Target, an SCP2 domain-containing protein from Curtobacterium: MPEIMEVRDVLAVIRPAVLAMLHPHEAATLQLFLIDVGDSVRAWDNSWTPLQDDDVVIDGSAMARWRILREHGGSGSLHIEGGTDELVAAVQSDLQDFIACSRRTWGELRPLPPR

Starting nanobody (VHH): EVQLVESGGGVVQPGGSLRLSCAASGFTFSSYPMYWYRQAAGIERELIASISFKGNAIYVDSVKGRFTISRDNSENTMYLQMNSLRAEDTGLYYCARPKGGFFGPLDPNDPRYFYWGQGTLVTVSS

Computed backbone of the complex, before any changes:
């Protein structure tokens, strides 16, 4: 993996991985973007200000954020230098936690690709 | 799988010191903030310190100036240095990692939103 990517290129990697875990009606509501880790120096980061598609991402500089069925979630910091498979696995792990802890219509556990 | 293992607890006299460790595995440790909680008998688990993935620490008032949280991302380990220990510091100490997807304003005392270790016992007695 390169040391530097644009936001659009990171999203091109993680969006298919996120969609692969969602039922069609959930996928239809997906909003997915990246934020700058800068606001995450606190123990719990509440930032939802999207980075722009041509903004620069370096290893650990960004986090994913999503809305699915009006619920808000996200990833830990994204490590792009570890390769595509590790990046996808990390995002899918965080999404599984989100799905498992979500309320109402979709709080089920789902099989994940091997981690 | 996410695993957290605390160690370093023991019996110590008031005014003494202990250093707790939390060994992490099954996830990219450097990607997540980490937390220390404690639970005294008959009381709900309470947050005492947190550390961001950049190493910035936040403490509750009752431990400020006495406890220091730190992390070593290369060893996948978080630490809690406890100095000037008091009888009221007696309890079971847990490390915790937030579950993914819940980085918004969550109740930090809600156990459903965290991965937990088994705890390590600290007893401060004369």
């Amino acid at each position: 993996m390169p040391e530097i990517m644009e936001v659009r290129d990171v999203l091109a990697v993680i969006r298919p991985a996120v969609l692969a875990m969602l039922h069609p009606h959930e996928a239809a509501t997906l909003q997915l973007f990246l934020i700058d880790v800068g606001d995450s120096v606190r123990a719990w980061d509440n930032s939802w200000t999207p980075l722009q598609d041509d903004d620069v991402v370096i290893d650990g500089s960004a986090m994913a954020r999503w809305r699915i069925l009006r619920e808000h979630g996200g990833s830990g910091s994204l490590h792009i230098e570890g390769g595509t498979d590790e990046l996808v696995a990390a995002v899918q792990s965080d999404l599984q936690d989100f799905i498992a802890c979500s309320r109402r219509t979709w709080g089920e556990l789902r099989p994940l690709p091997p981690r | 799988e996410v695993q957290l293992v605390e160690s370093g607890g023991g019996v110590v006299q008031p005014g003494g010191s202990l250093r707790l460790s939390c060994a992490a595995s099954g996830f990219t440790f450097s990607s997540y903030p980490m937390y220390w909680y404690r639970q005294a008998a008959g009381i709900e688990r309470e947050l005492i310190a947190s550390i961001s993935f950049k190493g910035n620490a936040i403490y509750v008032d009752s431990v400020k100036g006495r406890f220091t949280i730190s992390r070593d991302n290369s060893e996948n380990t978080m630490y809690l240095q406890m100095n000037s220990l008091r009888a009221e510091d007696t309890g079971l100490y847990y490390c915790a990692r937030p579950k993914g997807g819940f980085f918004g304003p969550l109740d930090p005392n809600d156990p459903r939103y965290f991965y937990w270790g088994q705890g390590t016992l600290v007893t401060v007695s004369s």

Residues are numbered sequentially along each chain, without an antibody scheme. Structures and changes in binding were all computed, and none was measured experimentally.

In the starting model, the binder's CDR1 lay along the target loop containing Ser77 and His79. CDR2 and neighboring residues met the target loop from Val37 to Trp44. CDR3 reached target Gly74 and a helix bearing acidic Asp94 and Asp97 beside nonpolar Phe98 and Cys101. Each design was made from and compared with the best so far, called the reference.

## Design 1: Positions 31, 32, 100 and 112

The binder received Ser31→Met, Tyr32→Ser, Gly100→Ser and Arg112→Gly. Ser31 had hydrogen-bonded to target Ser77 and His79, Tyr32 to target Asp94, and Gly100 to target Asp97, while Arg112 lay near the like-charged target Arg103. The modelled interaction got weaker, and the starting design remained the reference. The variant could not be placed reliably, but disrupted hydrogen bonds may have outweighed any relief of repulsion.

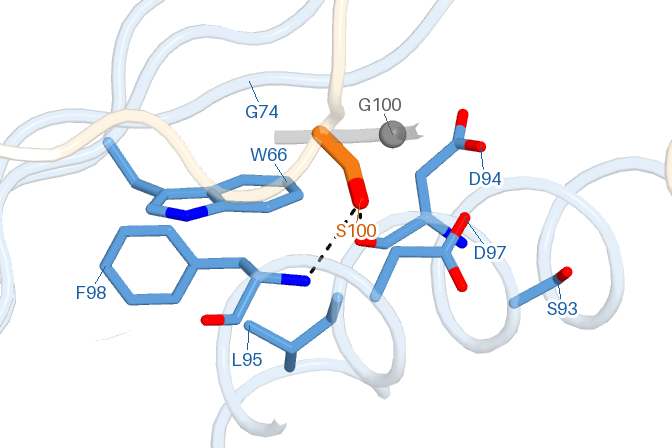
Gly100→Ser, with the old residue gray, the new side chain orange, and target residues including Gly74 and Asp97 blue. These views use one predicted model apiece and draw its polar contacts as dashes; the text goes by what most predictions agree on, which may be fewer bonds.

## Design 2: Positions 31 and 54

Ser31→Met again replaced the partner of target Ser77 and His79, while Lys54→Arg altered a residue grazing target Val37 and Gly38. The pair was predicted to weaken binding and was dropped. No dependable arrangement emerged; methionine may be too bulky for serine's polar niche.

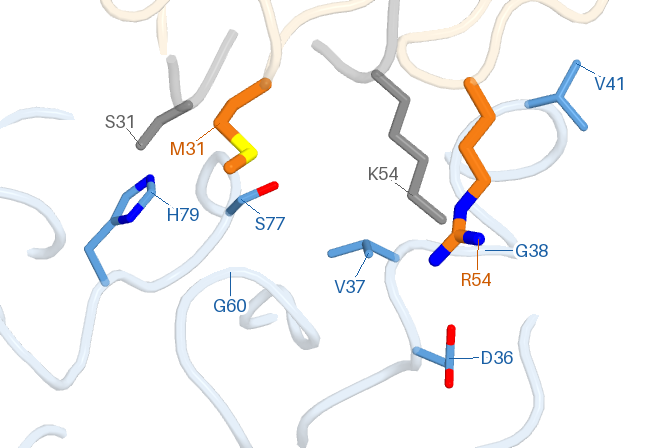
Ser31→Met and Lys54→Arg, with target Val37, Gly38, Ser77 and His79.

## Design 3: Positions 31 and 102

Ser31→Lys changed the same hydrogen-bonding serine, and Phe102→Tyr added a hydroxyl to a ring resting against target Phe98 and Cys101. This design was inferior by the score and was discarded. Its placement was uncertain, so either substitution could have been responsible.

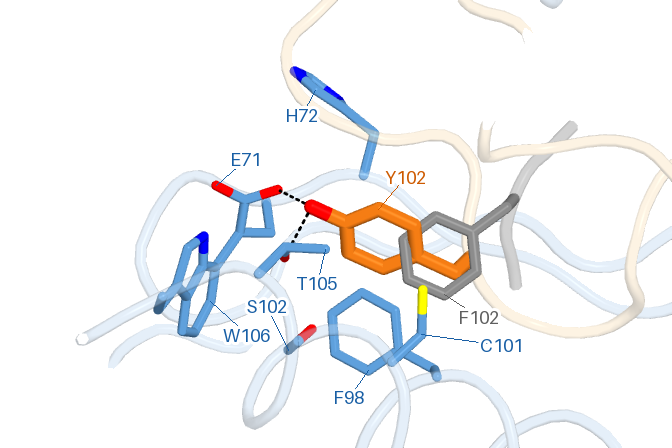
Phe102→Tyr, with target His72, Phe98 and Cys101.

## Design 4: Positions 58 and 101

Ile58→Trp enlarged a residue that only brushed target Arg42, and Gly101→Val replaced one sharing a backbone hydrogen bond with target Gly74. Together they were predicted to strengthen binding, and this design became the reference.

Trp58 lay against target Val41, Val101 met target Cys101, and binder Arg97 gained a salt bridge to target Asp94. Added nonpolar contact and charge pairing probably outweighed lost hydrogen bonds to target Ala43, Gly74 and Asp97, although neither substitution was tested alone.

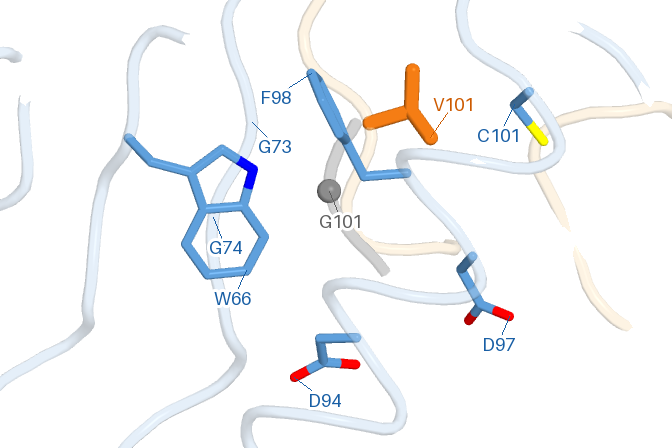
Gly101→Val, with target Gly74, Phe98 and Cys101.

## Design 5: Positions 28 and 99

Thr28→Gln and Lys99→Leu changed residues resting on target His79 and Asp97, respectively. The combination was predicted to be harmful and was not kept. Gln28 only skimmed the target, while Leu99 still touched target Asp97. Looser CDR1 contact or the loss of a positive charge beside that aspartate could explain the result.

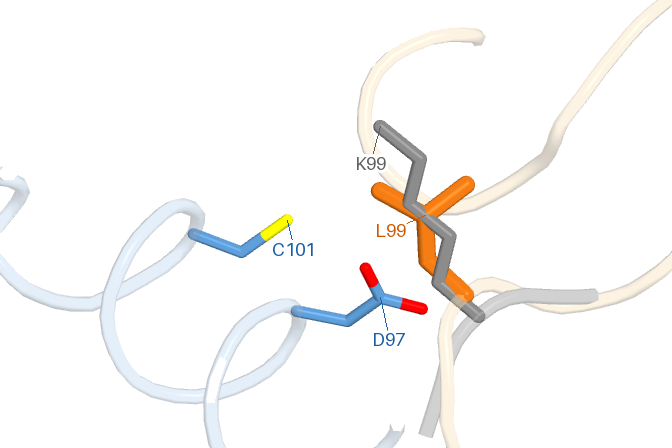
Lys99→Leu, with target Asp97 and Cys101.

## Design 6: Positions 28, 98, 108 and 112

This design combined Thr28→Tyr in CDR1 with Pro98→Met, Pro108→Leu and Arg112→Asn in CDR3. Thr28 had contacted target His79 and Pro98 target Trp44; Pro108 had no consistent partner, and Arg112 grazed target Cys101 and Trp106. The modelled interaction got stronger, and all four were carried forward.

Tyr28 kept the contact with target His79, and Leu108 met target Trp44 as Met98 let go. Asn112 remained peripheral. Binder Ser31 gained a hydrogen bond to target Ser77, though it and Ser30 lost theirs to target His79. Larger side chains may have covered the target's aromatic rings better, but the credit cannot be divided.

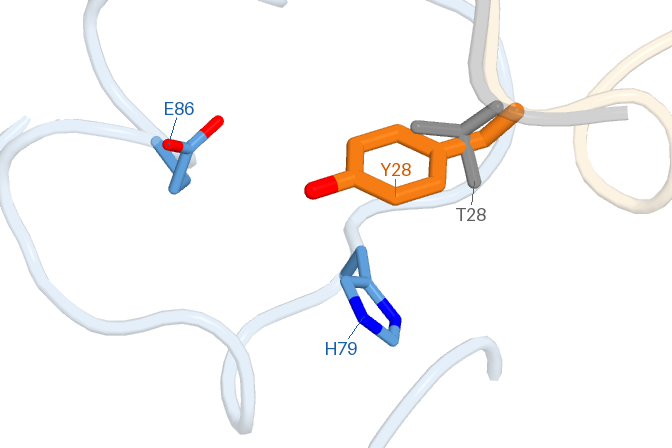
Thr28→Tyr, with target His79 and Glu86.

## Design 7: Positions 31, 101, 103 and 108

The substitutions were Ser31→Gln, Val101→Trp, Phe103→Leu and Leu108→Phe. Ser31 had hydrogen-bonded to target Ser77, Val101 sat against target Phe98 and Cys101, Phe103 brushed target His72, and Leu108 contacted target Trp44. The set was predicted to diminish binding sharply and was dropped. The model found no reliable fit, perhaps because of crowding at position 31 or 101.

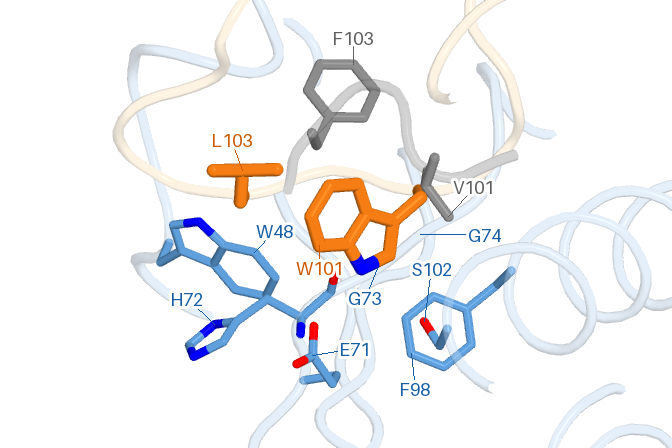
Val101→Trp and Phe103→Leu, with target His72, Gly74 and Phe98.

## Design 8: Positions 99 and 106

Lys99→Arg altered the residue against target Asp97, and Leu106→Ile one against target Trp44. The modelled interaction got much weaker, so the reference stood. With no trustworthy geometry, contacts could not explain the loss. Charge and hydrophobicity were preserved, suggesting that shape mattered at one or both positions.

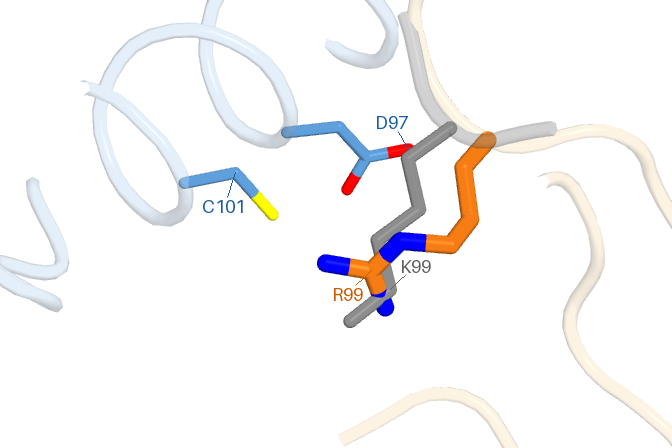
Lys99→Arg, with target Asp97 and Cys101.

## Design 9: Positions 100 and 108

Gly100→Ser added a side chain where the binder lightly touched target Gly74 and the acidic helix. Leu108→Pro restored the original residue where leucine had met target Trp44. The pair was predicted to be harmless but offered no clear gain, leaving the reference unchanged.

Ser100 hydrogen-bonded to the backbone of target Gly74 and contacted target Asp97 and Phe98. Pro108 largely withdrew from target Trp44, which binder Phe103 now reached. Gains and losses across CDR3 apparently balanced.

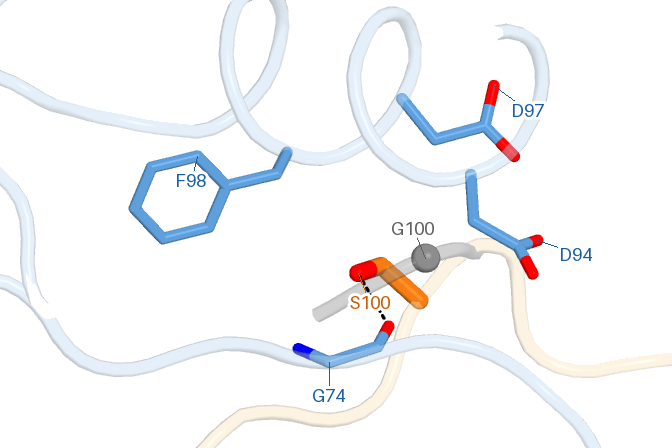
Gly100→Ser, with target Gly74, Asp94, Asp97 and Phe98.

## Design 10: Positions 28, 99, 101 and 108

The reversions Tyr28→Thr, Val101→Gly and Leu108→Pro accompanied Lys99→Arg. On the target, Tyr28 had touched His79, Val101 both Phe98 and Cys101, Leu108 the Trp44 ring, and Lys99 the acidic Asp97. This design was far inferior by the score and was set aside. Its binding mode was unresolved; lost nonpolar contact or the arginine shared with design 8 may have contributed.

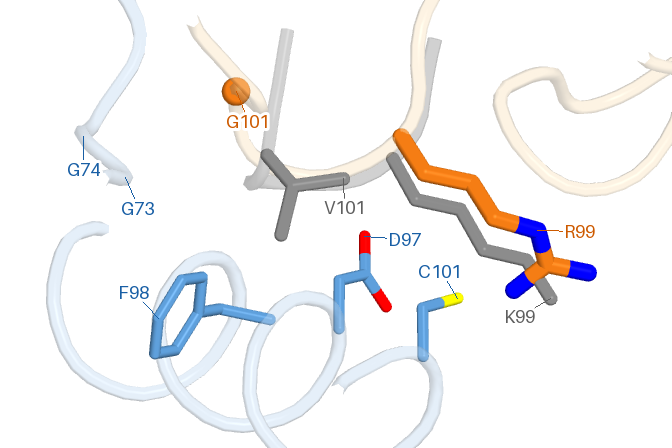
Val101→Gly and Lys99→Arg, with target Asp97, Phe98 and Cys101.

## Design 11: Positions 28 and 106

Tyr28→Arg and Leu106→Tyr replaced residues lying against target His79 and Trp44, respectively. Predicted binding was essentially unchanged, and the reference was retained. Both contacts survived, Arg28 formed a salt bridge with target Glu86, and binder Ser31 regained its hydrogen bond to target His79. The cost of stripping water from these polar groups may have offset their pairing.

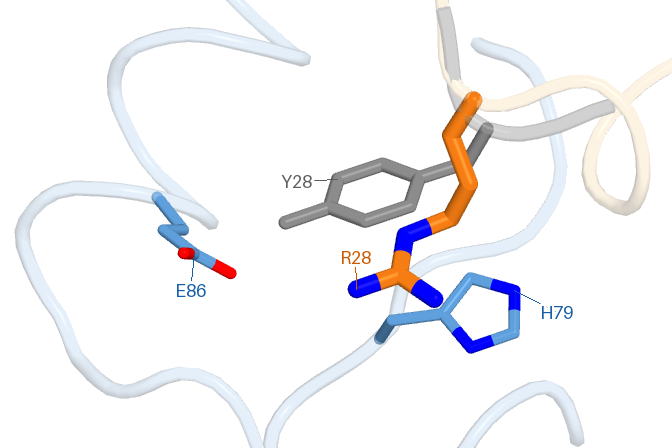
Tyr28→Arg, with target His79 and Glu86.

## Design 12: Positions 31, 99, 101 and 104

Ser31→Leu, Lys99→Glu, Val101→Trp and Gly104→Asp were introduced together. Ser31 had engaged target Ser77, Lys99 and Val101 the target helix at Asp97, Phe98 and Cys101, and Gly104 had grazed target Trp44. They were predicted to weaken binding greatly, and none was kept. The complex was poorly defined. New negative charges near the acidic helix, or bulk at positions 31 and 101, were plausible causes.

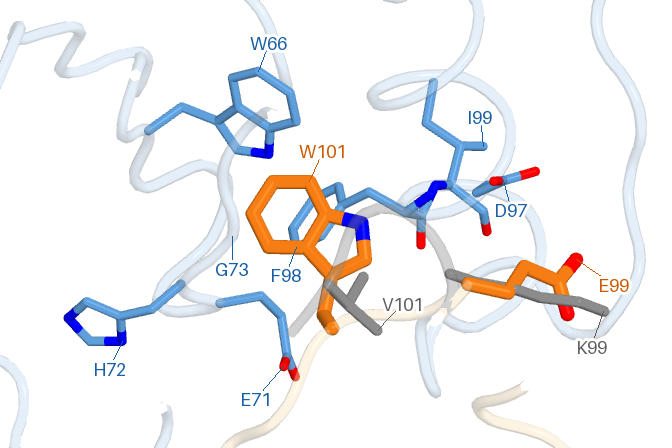
Val101→Trp and Lys99→Glu, overlaid on the reference pose, with target His72, Asp97 and Phe98.

## Design 13: Positions 53 and 103

Phe53→Met removed a CDR2 ring from target Val37 and Met63, and Phe103→Thr removed a CDR3 ring that scarcely reached target His72. The pair was predicted to boost binding and entered the reference.

Thr103 contacted target Glu71 and formed a backbone hydrogen bond with target His72, while Met53 stayed against target Val37. Binder Ser50 gained a hydrogen bond to the backbone of target Val41, and Lys54 settled against target Gly38. Slimmer side chains may have let both loops seat more closely, with threonine suiting a strand-like pairing.

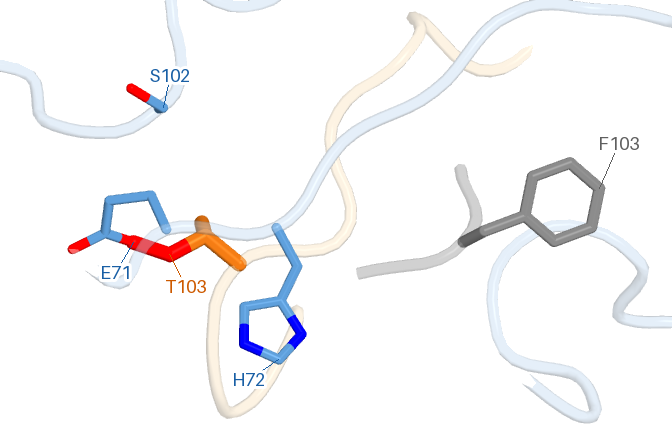
Phe103→Thr, with the previous binder overlaid on the new pose, beside target Glu71 and His72.

## Design 14: Positions 56 and 113

Asn56→Phe replaced a residue hydrogen-bonded to the backbone and side chain of target Asp39, and Tyr113→Gln one that brushed target Cys101 and Arg104. The modelled interaction became far weaker, and both were rejected. Neither new residue held a lasting contact, and binder Ser50, Lys54 and Trp58 lost their interactions with target Gly38 and Val41. This suggested that Asn56 had anchored CDR2 through bonds that a phenyl ring cannot make.

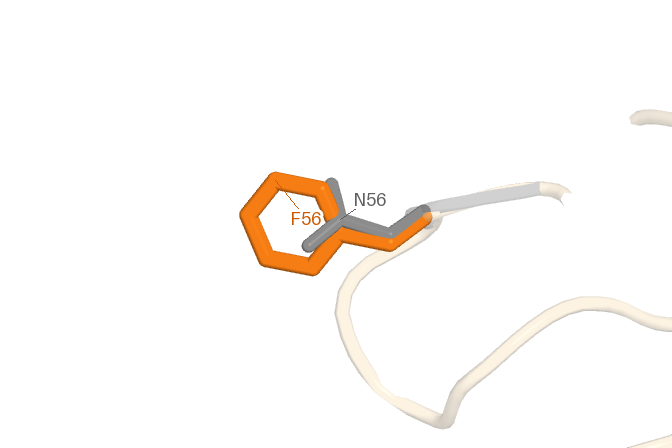
Asn56→Phe, with the previous binder overlaid on the new pose and no target residue close enough to draw.

## Design 15: Positions 50 and 57

Ser50→Leu removed a hydroxyl bonded to the backbone of target Val41, and Ala57→Tyr enlarged a residue skimming that valine. The pair was predicted to diminish binding and was not adopted. Leu50 touched target Val41, but Tyr57 found no stable partner. Binder Met53 and Trp58 lost their nonpolar contacts and Asn56 a hydrogen bond, so added bulk may have displaced CDR2.

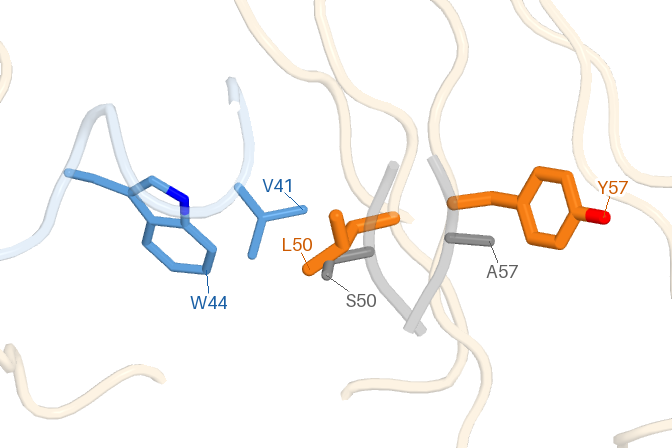
Ser50→Leu and Ala57→Tyr, with target Val41 and Trp44.

## Design 16: Positions 112 and 113

Asn112→Tyr and Tyr113→Asp changed CDR3 residues in marginal contact with target Cys101 and Arg104. The result was inferior by the score, and the reference stayed. Tyr112 had no consistent partner and Asp113 only grazed target Cys101, small differences that did not explain the decline.

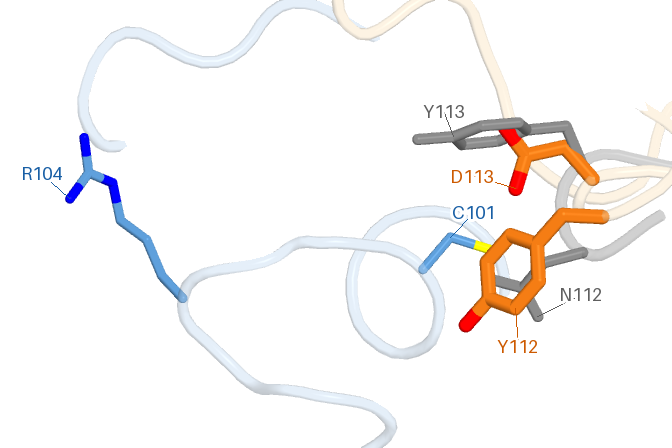
Asn112→Tyr and Tyr113→Asp, with target Cys101 and Arg104.

## The resulting binder

Design 13 was the best overall: EVQLVESGGGVVQPGGSLRLSCAASGFYFSSYPMYWYRQAAGIERELIASISMKGNAWYVDSVKGRFTISRDNSENTMYLQMNSLRAEDTGLYYCARMKGVFTGPLDLNDPNYFYWGQGTLVTVSS

It carried Thr28→Tyr, Phe53→Met, Ile58→Trp, Pro98→Met, Gly101→Val, Phe103→Thr, Pro108→Leu and Arg112→Asn. Its predicted binding was far stronger than the starting design's, and its interface was modelled with moderate confidence.

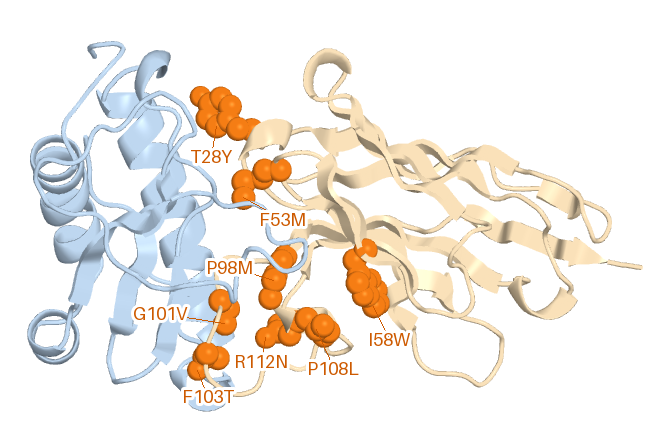
The final complex, with the target pale blue, the binder pale orange and substituted side chains as orange spheres.

## What the predictions favored

Because substitutions always came in groups, preferences at single positions are inferences. In CDR1, the predictions favored a small, polar Ser31 against target Ser77, with Tyr32 bonded to target Asp94. Position 28 accepted tyrosine or arginine beside target His79 and Glu86. In CDR2, they favored compact hydrogen-bonding residues at 50 and 56, with nonpolar Met53 and Trp58 covering target Val37 and Val41.

In CDR3, Arg97, Lys99 and Tyr115 complemented the target's helical aspartates, and Asp110 paired with target Arg104. The backbones of Gly100, Phe102 and Thr103 bonded to the target strand at Gly74 and His72, while nonpolar Met98 and Phe102 covered target Trp44 in the final model.

The predictions argued against larger residues at 31, replacing Lys99 even with arginine, tryptophan in place of Val101, and exchanging the hydrogen bonds of Ser50 or Asn56 for hydrophobic bulk.